Reading a nanobody interface one swap at a time

A methionine on a helix of the target lies where two of the nanobody's binding loops meet, offering them a flexible, nonpolar surface. The target is a metal-binding protein from Enterobacteriaceae, possibly a single domain of it.

Target sequence: MKTGPLNESELEWLDDILTKYNTDHAILDVAELDGLLTAVLSSPQEIEPEQWLVAVWGGADYVPRWASEKEMTRFMNLAFSTYGRYRRASERIPGAV

Starting nanobody: QVQLQESGGGLVQAGDSLRLSCTTSGSLRDIFGFGWFRQAPGEEREFGASIIVFGNTYYADSVKGRFTISRDNAKNTVYLQMNSLKAEDTAVYYCAAATQVETLRVEDFDYWGQGTQVTVSS

Predicted structure:
């Protein structure tokens, strides 16, 4: 699993994949992915990867027919790396003893 | 973190069907998939089936067409429907959960249940 911030190449790849499989139901780009993940982590209810990963595409019915397993796996790894980074940042409590 | 409990094992006749259940509890926040593995006496634990969060399913060749993995999110339960059972399906069946996207090998899974015995007599 990827840990740490996505580099320029990885971010461009995510934008390309969101464009490649774009529909009226899917998020448009990496900026919207950031917004989605922020909302997921701000939710009072714990949101599982199954829920937010399909939400990228607008629901289970709109998940791409991936060109390969490698393409799907790379998408999941990069999206989850971003989620994990935001989750770790959100868990810090400044000034806690 | 996540806890897994199998049920539904037992003794059946060759040709019968059996459905195994795996109840999940605890946090699924980092869980990307679930799998069923099996282990016959004197053998290594082997992959049977897996399901990932996008709904894709994967099967070992030895069970393809006979076994179906599924998940009911409302019940936090993963199922293995086993049809046309054979004596060689006799094993302890384990449910497992993965914190990574690949779900084909024993080392891909981080959490394991205690197992349930399935015995198929001819």
């Amino acid at each position: 699993m990827k840990t740490g911030p996505l580099n320029e190449s990885e971010l461009e790849w995510l934008d390309d994949i969101l464009t490649k499989y774009n529909t009226d139901h899917a998020i448009l780009d990496v900026a919207e992915l950031d917004g989605l993940l922020t909302a997921v982590l701000s939710s009072p209810q714990e949101i599982e990867p199954e829920q937010w990963l399909v939400a990228v595409w607008g629901g289970a019915d709109y998940v791409p027919r991936w060109a390969s397993e490698k393409e799907m796996t790379r998408f999941m790894n990069l999206a989850f790396s971003t989620y994990g980074r935001y989750r770790r940042a959100s868990e810090r409590i400044p000034g806690a003893v | 973190q996540v806890q897994l409990q199998e049920s539904g094992g037992g003794l059946v006749q060759a040709g019968d069907s059996l459905r195994l259940s795996c109840t999940t509890s605890g946090s699924l926040r980092d869980i990307f998939g679930f799998g069923w593995f099996r282990q016959a006496p004197g053998e290594e634990r082997e992959f049977g089936a897996s399901i990932i969060v996008f709904g894709n399913t994967y099967y070992a060749d030895s069970v393809k067409g006979r076994f179906t993995i599924s998940r009911d999110n409302a019940k936090n339960t993963v199922y293995l429907q086993m049809n046309s059972l054979k004596a060689e399906d006799t094993a302890v069946y384990y449910c497992a959960a993965a914190t990574q996207v690949e779900t084909l090998r024993v080392e891909d899974f981080d959490y394991w249940g205690q197992g349930t015995q399935v015995t198929v007599s001819s």

Nothing here has been measured: all structures and effects on binding are a model's predictions. Numbering runs sequentially along each chain rather than by an antibody scheme, and residues belong to the binder unless assigned to the target.

At the start, the CDR1 loop lies against target E46, P49, F80 and R87. CDR2 sets F54 in a hydrophobic pocket bordered by that methionine, target M76, which CDR3 also reaches through V101. Each trial applies script-chosen swaps to the best design so far and is judged against it.

Trial 1. Does R29S, in CDR1, compromise recognition of the target?

Result: Yes, predicted recognition is compromised. R29 rests against target E46 and R87 and hydrogen-bonds to target Y83. Serine removes a positive charge near target R87, but the variant cannot be placed reliably, suggesting that arginine's reach outweighs any repulsion.

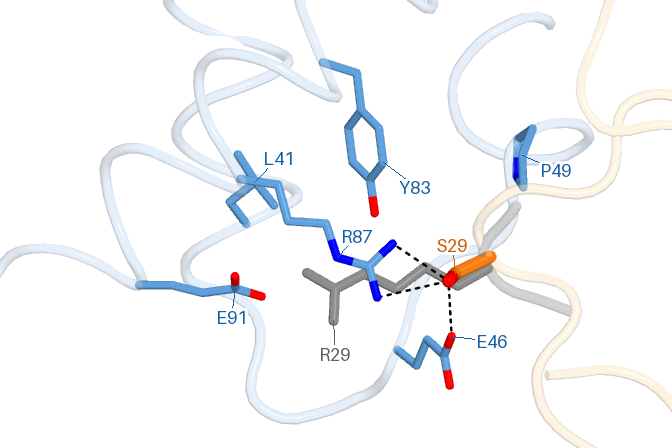
R29S near target E46, Y83 and R87, with the old side chain gray, the new one orange and target residues blue. Here and below, any dashes link polar atoms that lie close in one sampled model; a bond that most other predictions lack is treated as absent in the text.

Trial 2. With I31L/V53Y, would the binder hold the target more firmly?

Result: No, it is predicted to hold less firmly. I31 in CDR1 only grazes target P49, while V53 in CDR2 lies against target E50. No dependable pose emerges. Tyrosine may be too bulky here, though neither swap is tested alone.

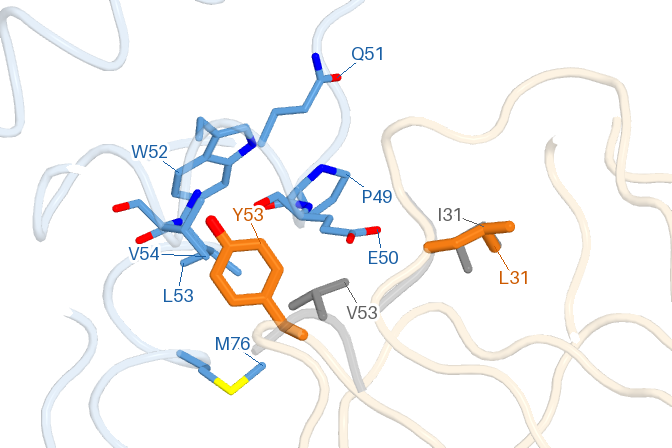
I31L/V53Y laid onto the earlier pose, near target P49, E50 and L53.

Trial 3. How does S27D/F54L look for binding?

Result: Unremarkable, with predicted binding about unchanged. CDR1 position 27 loses its hydrogen bond to target E46. In the pocket, the smaller leucine keeps target L53, V63 and M76 but no longer reaches target V54, W66, M72 or F75. The contacts do not explain why this costs so little. The starting design stays.

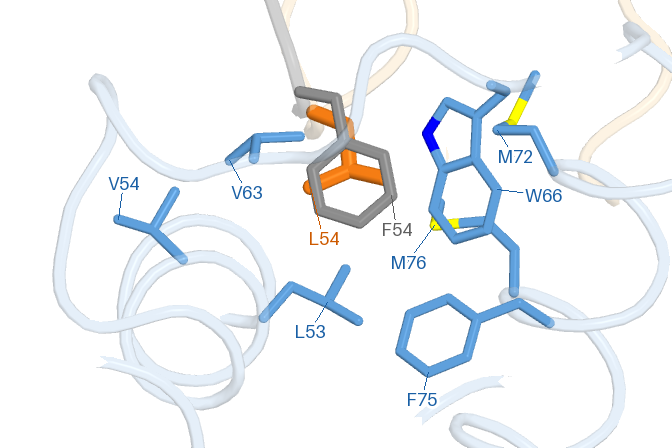
F54L among target L53, V63, W66 and M76.

Trial 4. Does I31T/N56K compromise recognition?

Result: No, predicted recognition improves, and both swaps are carried forward. T31 still skims target P49, and K56 in CDR2 lies on target M72 as asparagine did, so the contacts offer no clear cause. Lysine's positive charge may suit the nearby target E69.

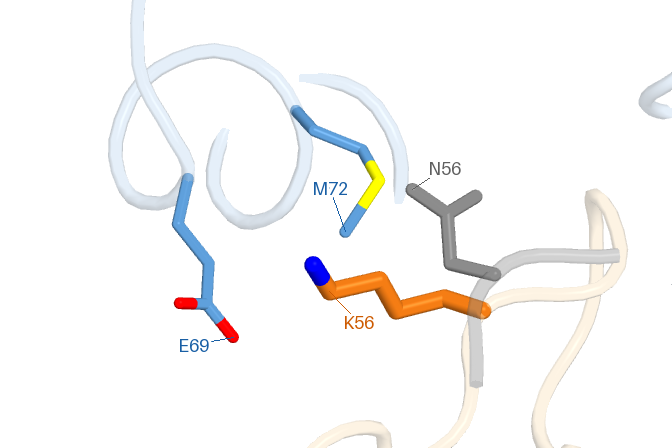
N56K beside target E69 and M72.

Trial 5. Would R29F/D30L give a firmer hold?

Result: No, the modelled hold is far weaker. In the best design so far, R29 forms a salt bridge with target E46, and D30 with target R87. Nonpolar side chains can supply neither, which plausibly explains why no convincing pose is found.

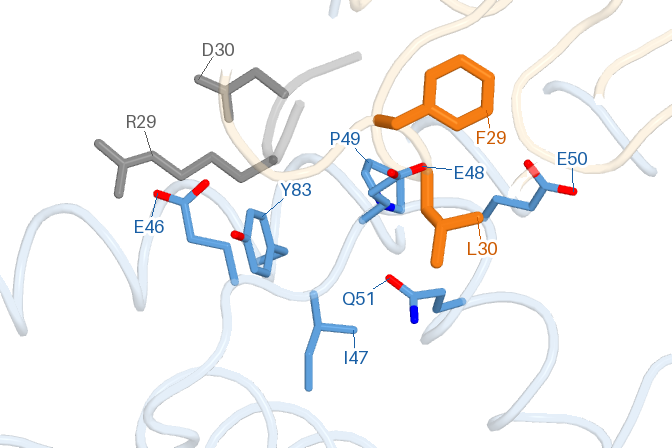
R29F/D30L laid onto the earlier pose, near target E46, E48 and Y83.

Trial 6. How does R29G/D30N look for binding?

Result: Very poor; predicted binding deteriorates sharply, and the pose is uncertain. Glycine has no side chain, and asparagine keeps aspartate's shape without its charge. Neither can make those salt bridges, so greasy bulk is probably not the only problem in trial 5.

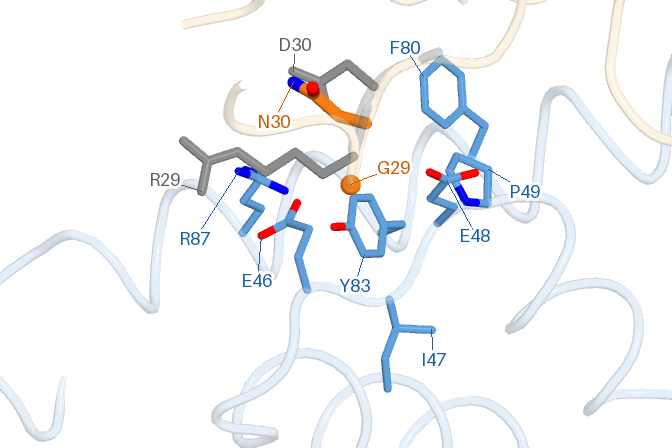
R29G/D30N near target E46, Y83 and R87.

Trial 7. Does T31I compromise recognition?

Result: No, computed recognition is essentially unaffected, and T31 stays. Either side chain only brushes target P49. Because this undoes half of trial 4 at no evident cost, it points to N56K as the source of that gain.

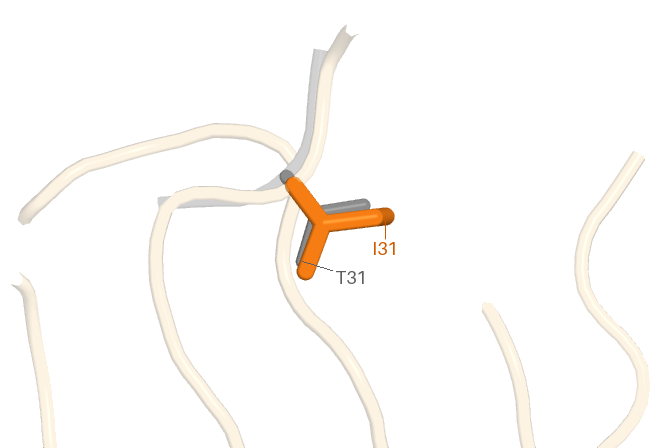
T31I, with no target residue close enough to draw.

Trial 8. With F54Y, would the binder hold on more firmly?

Result: Yes, it is predicted to hold more firmly, and the swap is kept. Tyrosine retains most of the ring's pocket contacts, losing target F75, and adds hydrogen bonds to target W57 and the backbone of target L53. Burying a hydroxyl is usually costly unless it finds partners, and this largely hydrophobic pocket appears to provide them.

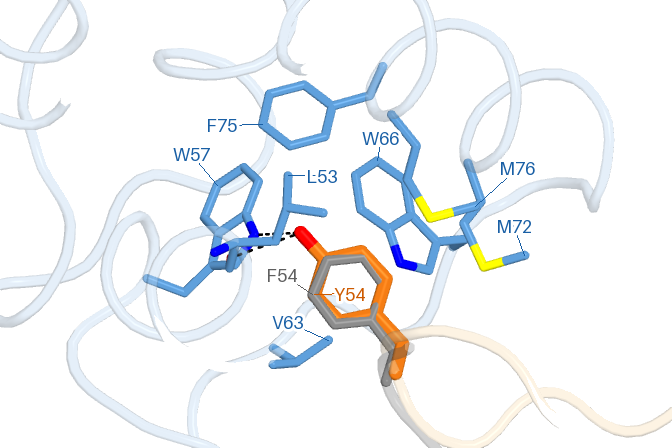
F54Y among target L53, W57, V63, W66 and M76.

Trial 9. How does L28G/V101N look for binding?

Result: Very poor; modelled binding falls steeply, with no reliable pose. L28 in CDR1 leans on target E48, and V101 on target M76 and N77. Glycine removes a packing side chain and may loosen the loop, while asparagine puts a polar amide beside the methionine. Either could be responsible.

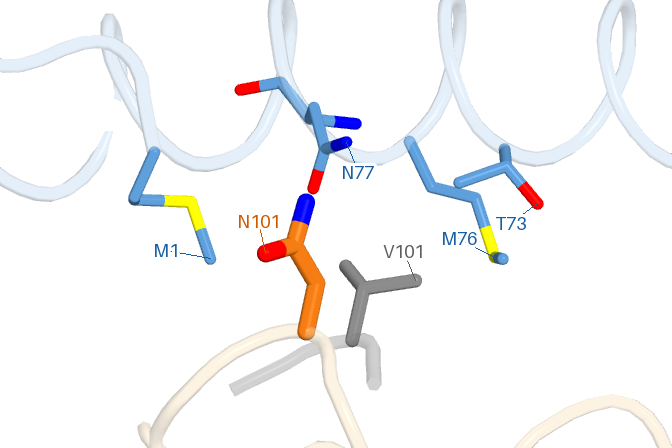
V101N laid onto the earlier pose, near target T73, M76 and N77.

Trial 10. Does F32V/V101Y compromise recognition?

Result: Yes, predicted recognition suffers. F32 in CDR1 spans target L53, M76 and F80, whereas valine meets target P49 and F80. Y101 moves onto target T73 and makes a backbone hydrogen bond with target N77. Both positions leave target M76, a possible cause of the decline.

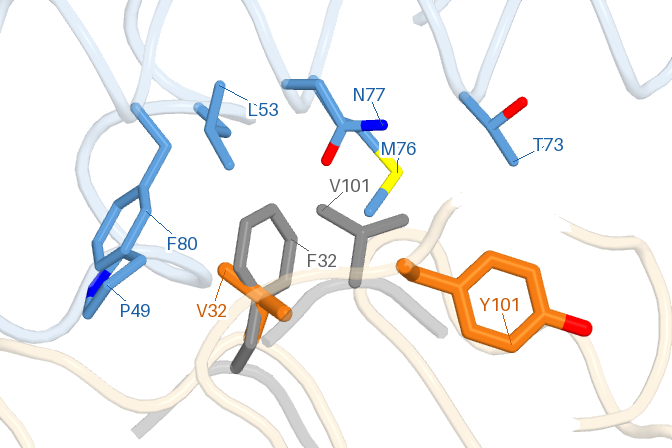
F32V/V101Y around target T73, M76, N77 and F80.

Trial 11. Would Y58V/V101E make the binder hold more firmly?

Result: No, the expected hold is far weaker, and no pose is trustworthy. Y58 in CDR2 rests on target E69 and hydrogen-bonds to it, a bond valine's side chain cannot make. Glutamate meanwhile brings a charge toward the nonpolar target M76. The two effects cannot be separated.

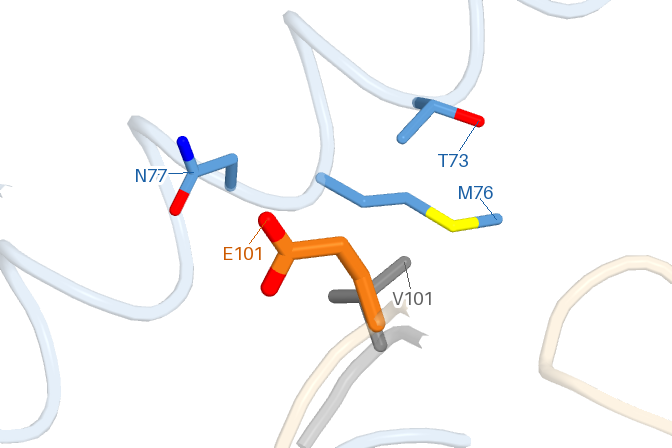
V101E beside target T73, M76 and N77.

Trial 12. How does T31V look for binding?

Result: Unremarkable, with computed binding about the same, so T31 remains. Valine also just grazes target P49. Elsewhere, I52 gains contact with target M76, and framework R71 loses its salt bridge to target E50. Position 31 seems too peripheral to matter much.

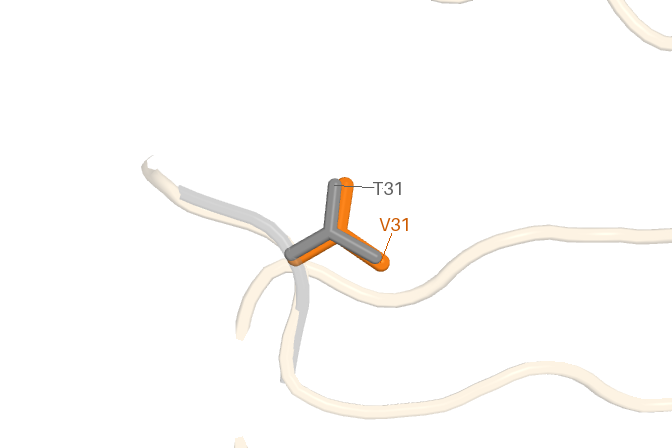
T31V, with no target residue near enough to show.

Trial 13. Does Y54F/K56Y compromise recognition?

Result: Yes, modelled recognition is compromised. Phenylalanine gives up the hydrogen bonds to target L53 and W57 and touches less of the pocket. Y56 still lies on target M72 but carries no charge. The loss agrees with trial 8, although both swaps may contribute.

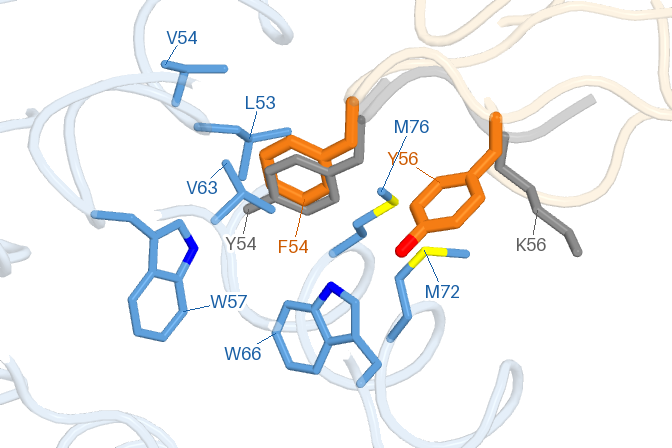
Y54F/K56Y among target L53, W57, W66 and M72.

Trial 14. With V101N alone, would the binder hold more firmly?

Result: No, it is predicted to hold far less firmly, with no settled pose. This swap is therefore enough for a loss like that in trial 9. Valine's compact hydrocarbon probably suits target M76 much better than an amide that must shed water to lie there.

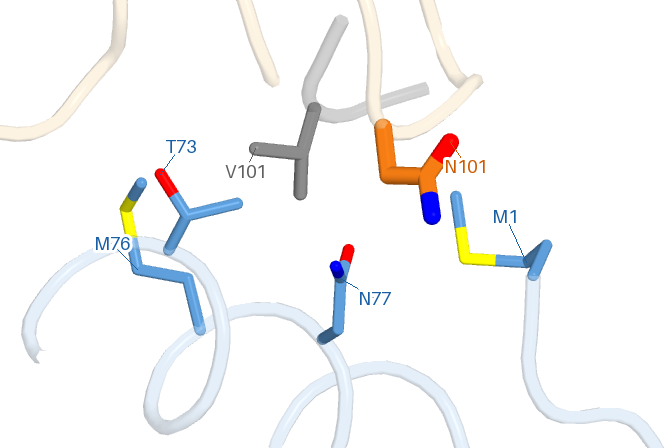
V101N laid onto the earlier pose, beside target T73, M76 and N77.

Trial 15. How does R29I/Y54R look for binding?

Result: Very poor; predicted binding deteriorates greatly, and the complex is uncertain. R29 at this stage touches target E46 and forms a salt bridge with target E91, which isoleucine cannot replace. Arginine at 54 would put a charge into the hydrophobic pocket. Both are plausible penalties.

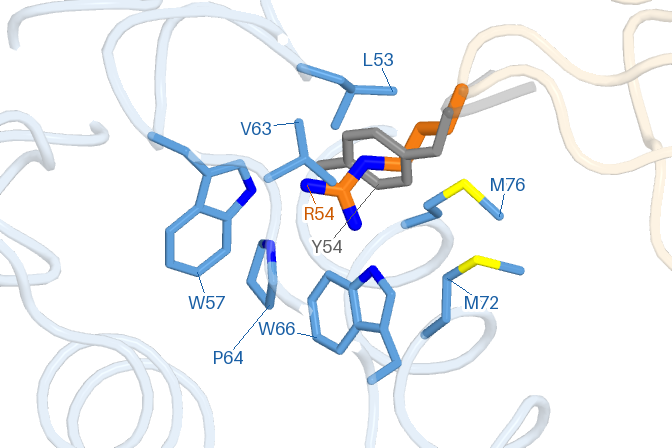
Y54R laid onto the earlier pose, among target L53, W57, V63 and W66.

Trial 16. Does R29N compromise recognition?

Result: Yes, predicted recognition is severely compromised, leaving no credible pose. Asparagine is polar but short and neutral. Together with R29S, this suggests that position 29 needs length, positive charge or both to engage target E46 and its surroundings.

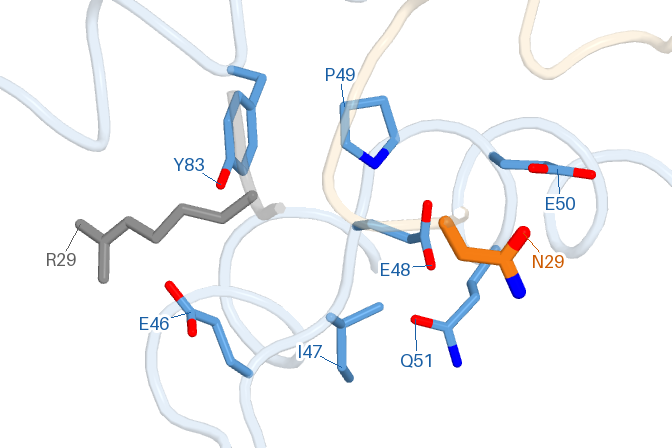
R29N laid onto the earlier pose, near target E46, E48 and Y83.

Trial 17. Would V53P give a firmer hold?

Result: Yes, the computed hold is firmer, and the swap is carried forward. Proline keeps target E50 and L53 but leaves target M76, which I52 now touches. D30 settles against target R87, while R29 loses its bridge to target E91. These exchanges do not clearly explain the gain; proline may stiffen CDR2 in a suitable shape.

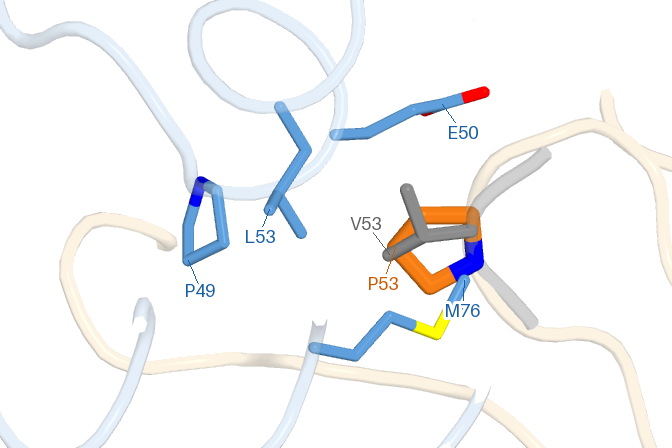
V53P near target E50, L53 and M76.

Trial 18. How does F32V/I52H look for binding?

Result: Poor; predicted binding deteriorates. V32 again trades target L53 and M76 for target P49, and histidine at 52 in CDR2 loses target M76 without finding a steady partner. New contacts elsewhere, including P53 with target M76, apparently do not compensate. Both trials containing F32V decline, but neither isolates it.

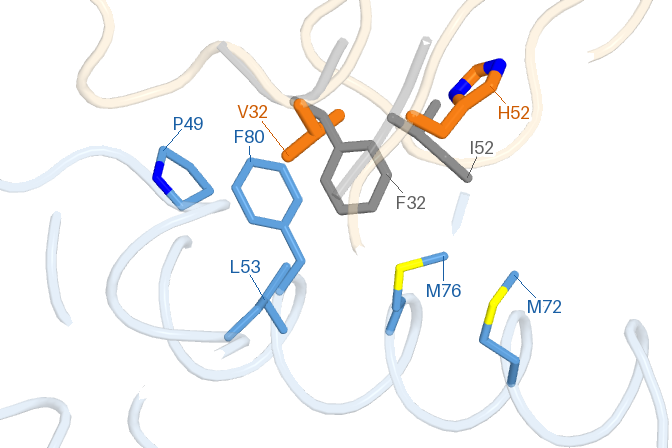
F32V/I52H around target L53, M76 and F80.

Trial 19. Does F32I/K56R compromise recognition?

Result: No, predicted recognition improves, and both swaps are kept. I32 meets target P49 and F80 and, unlike valine, retains target L53. R56 stays on target M72 and adds a salt bridge to target E69. Elsewhere, L28 gains a backbone hydrogen bond with target E46, P53 reaches target M76, and E102 hydrogen-bonds to target N77. The credit cannot be assigned to either swap alone.

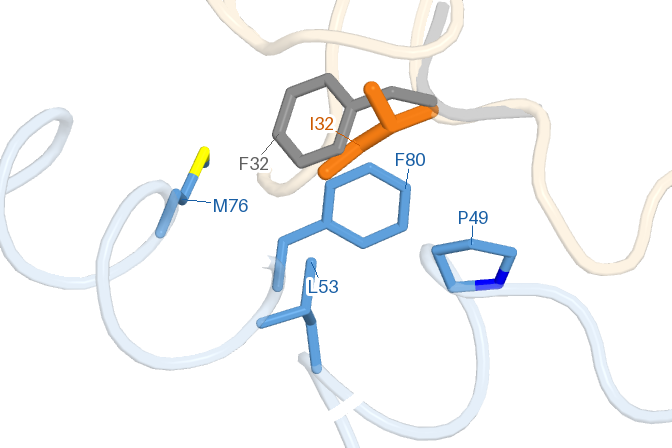
F32I among target P49, L53, M76 and F80.

The best design overall carries I31T/F32I/V53P/F54Y/N56R. It is predicted to bind far better than the start, with a confidently modelled interface.

Final sequence: QVQLQESGGGLVQAGDSLRLSCTTSGSLRDTIGFGWFRQAPGEEREFGASIIPYGRTYYADSVKGRFTISRDNAKNTVYLQMNSLKAEDTAVYYCAAATQVETLRVEDFDYWGQGTQVTVSS

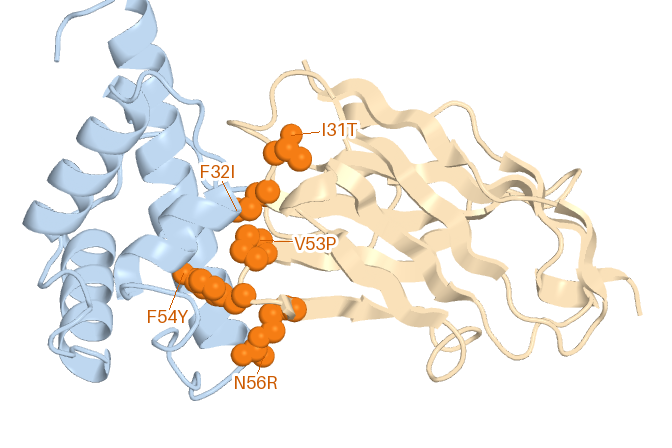
The whole final complex, with the target pale blue, the binder pale orange and side chains that differ from the start as orange spheres.

In CDR2, the predictions favor tyrosine at 54, filling the pocket while bonding to target W57 and the target L53 backbone, with proline beside it at 53. They favor a long, positive side chain at 56, across target M72 and toward target E69. In CDR1 they favor arginine at 29, and in CDR3 a compact nonpolar residue at 101, against target M76.

Support is less direct, coming only from paired swaps, for L28, for D30 opposite target R87, for a hydrophobe at 32 long enough to reach target L53, and for keeping I52 and Y58. Position 31 accepts threonine, isoleucine or valine. The predictions argue against short, neutral residues at 29 and asparagine at 101, and more tentatively against placing a charge at 101 or in the pocket at 54.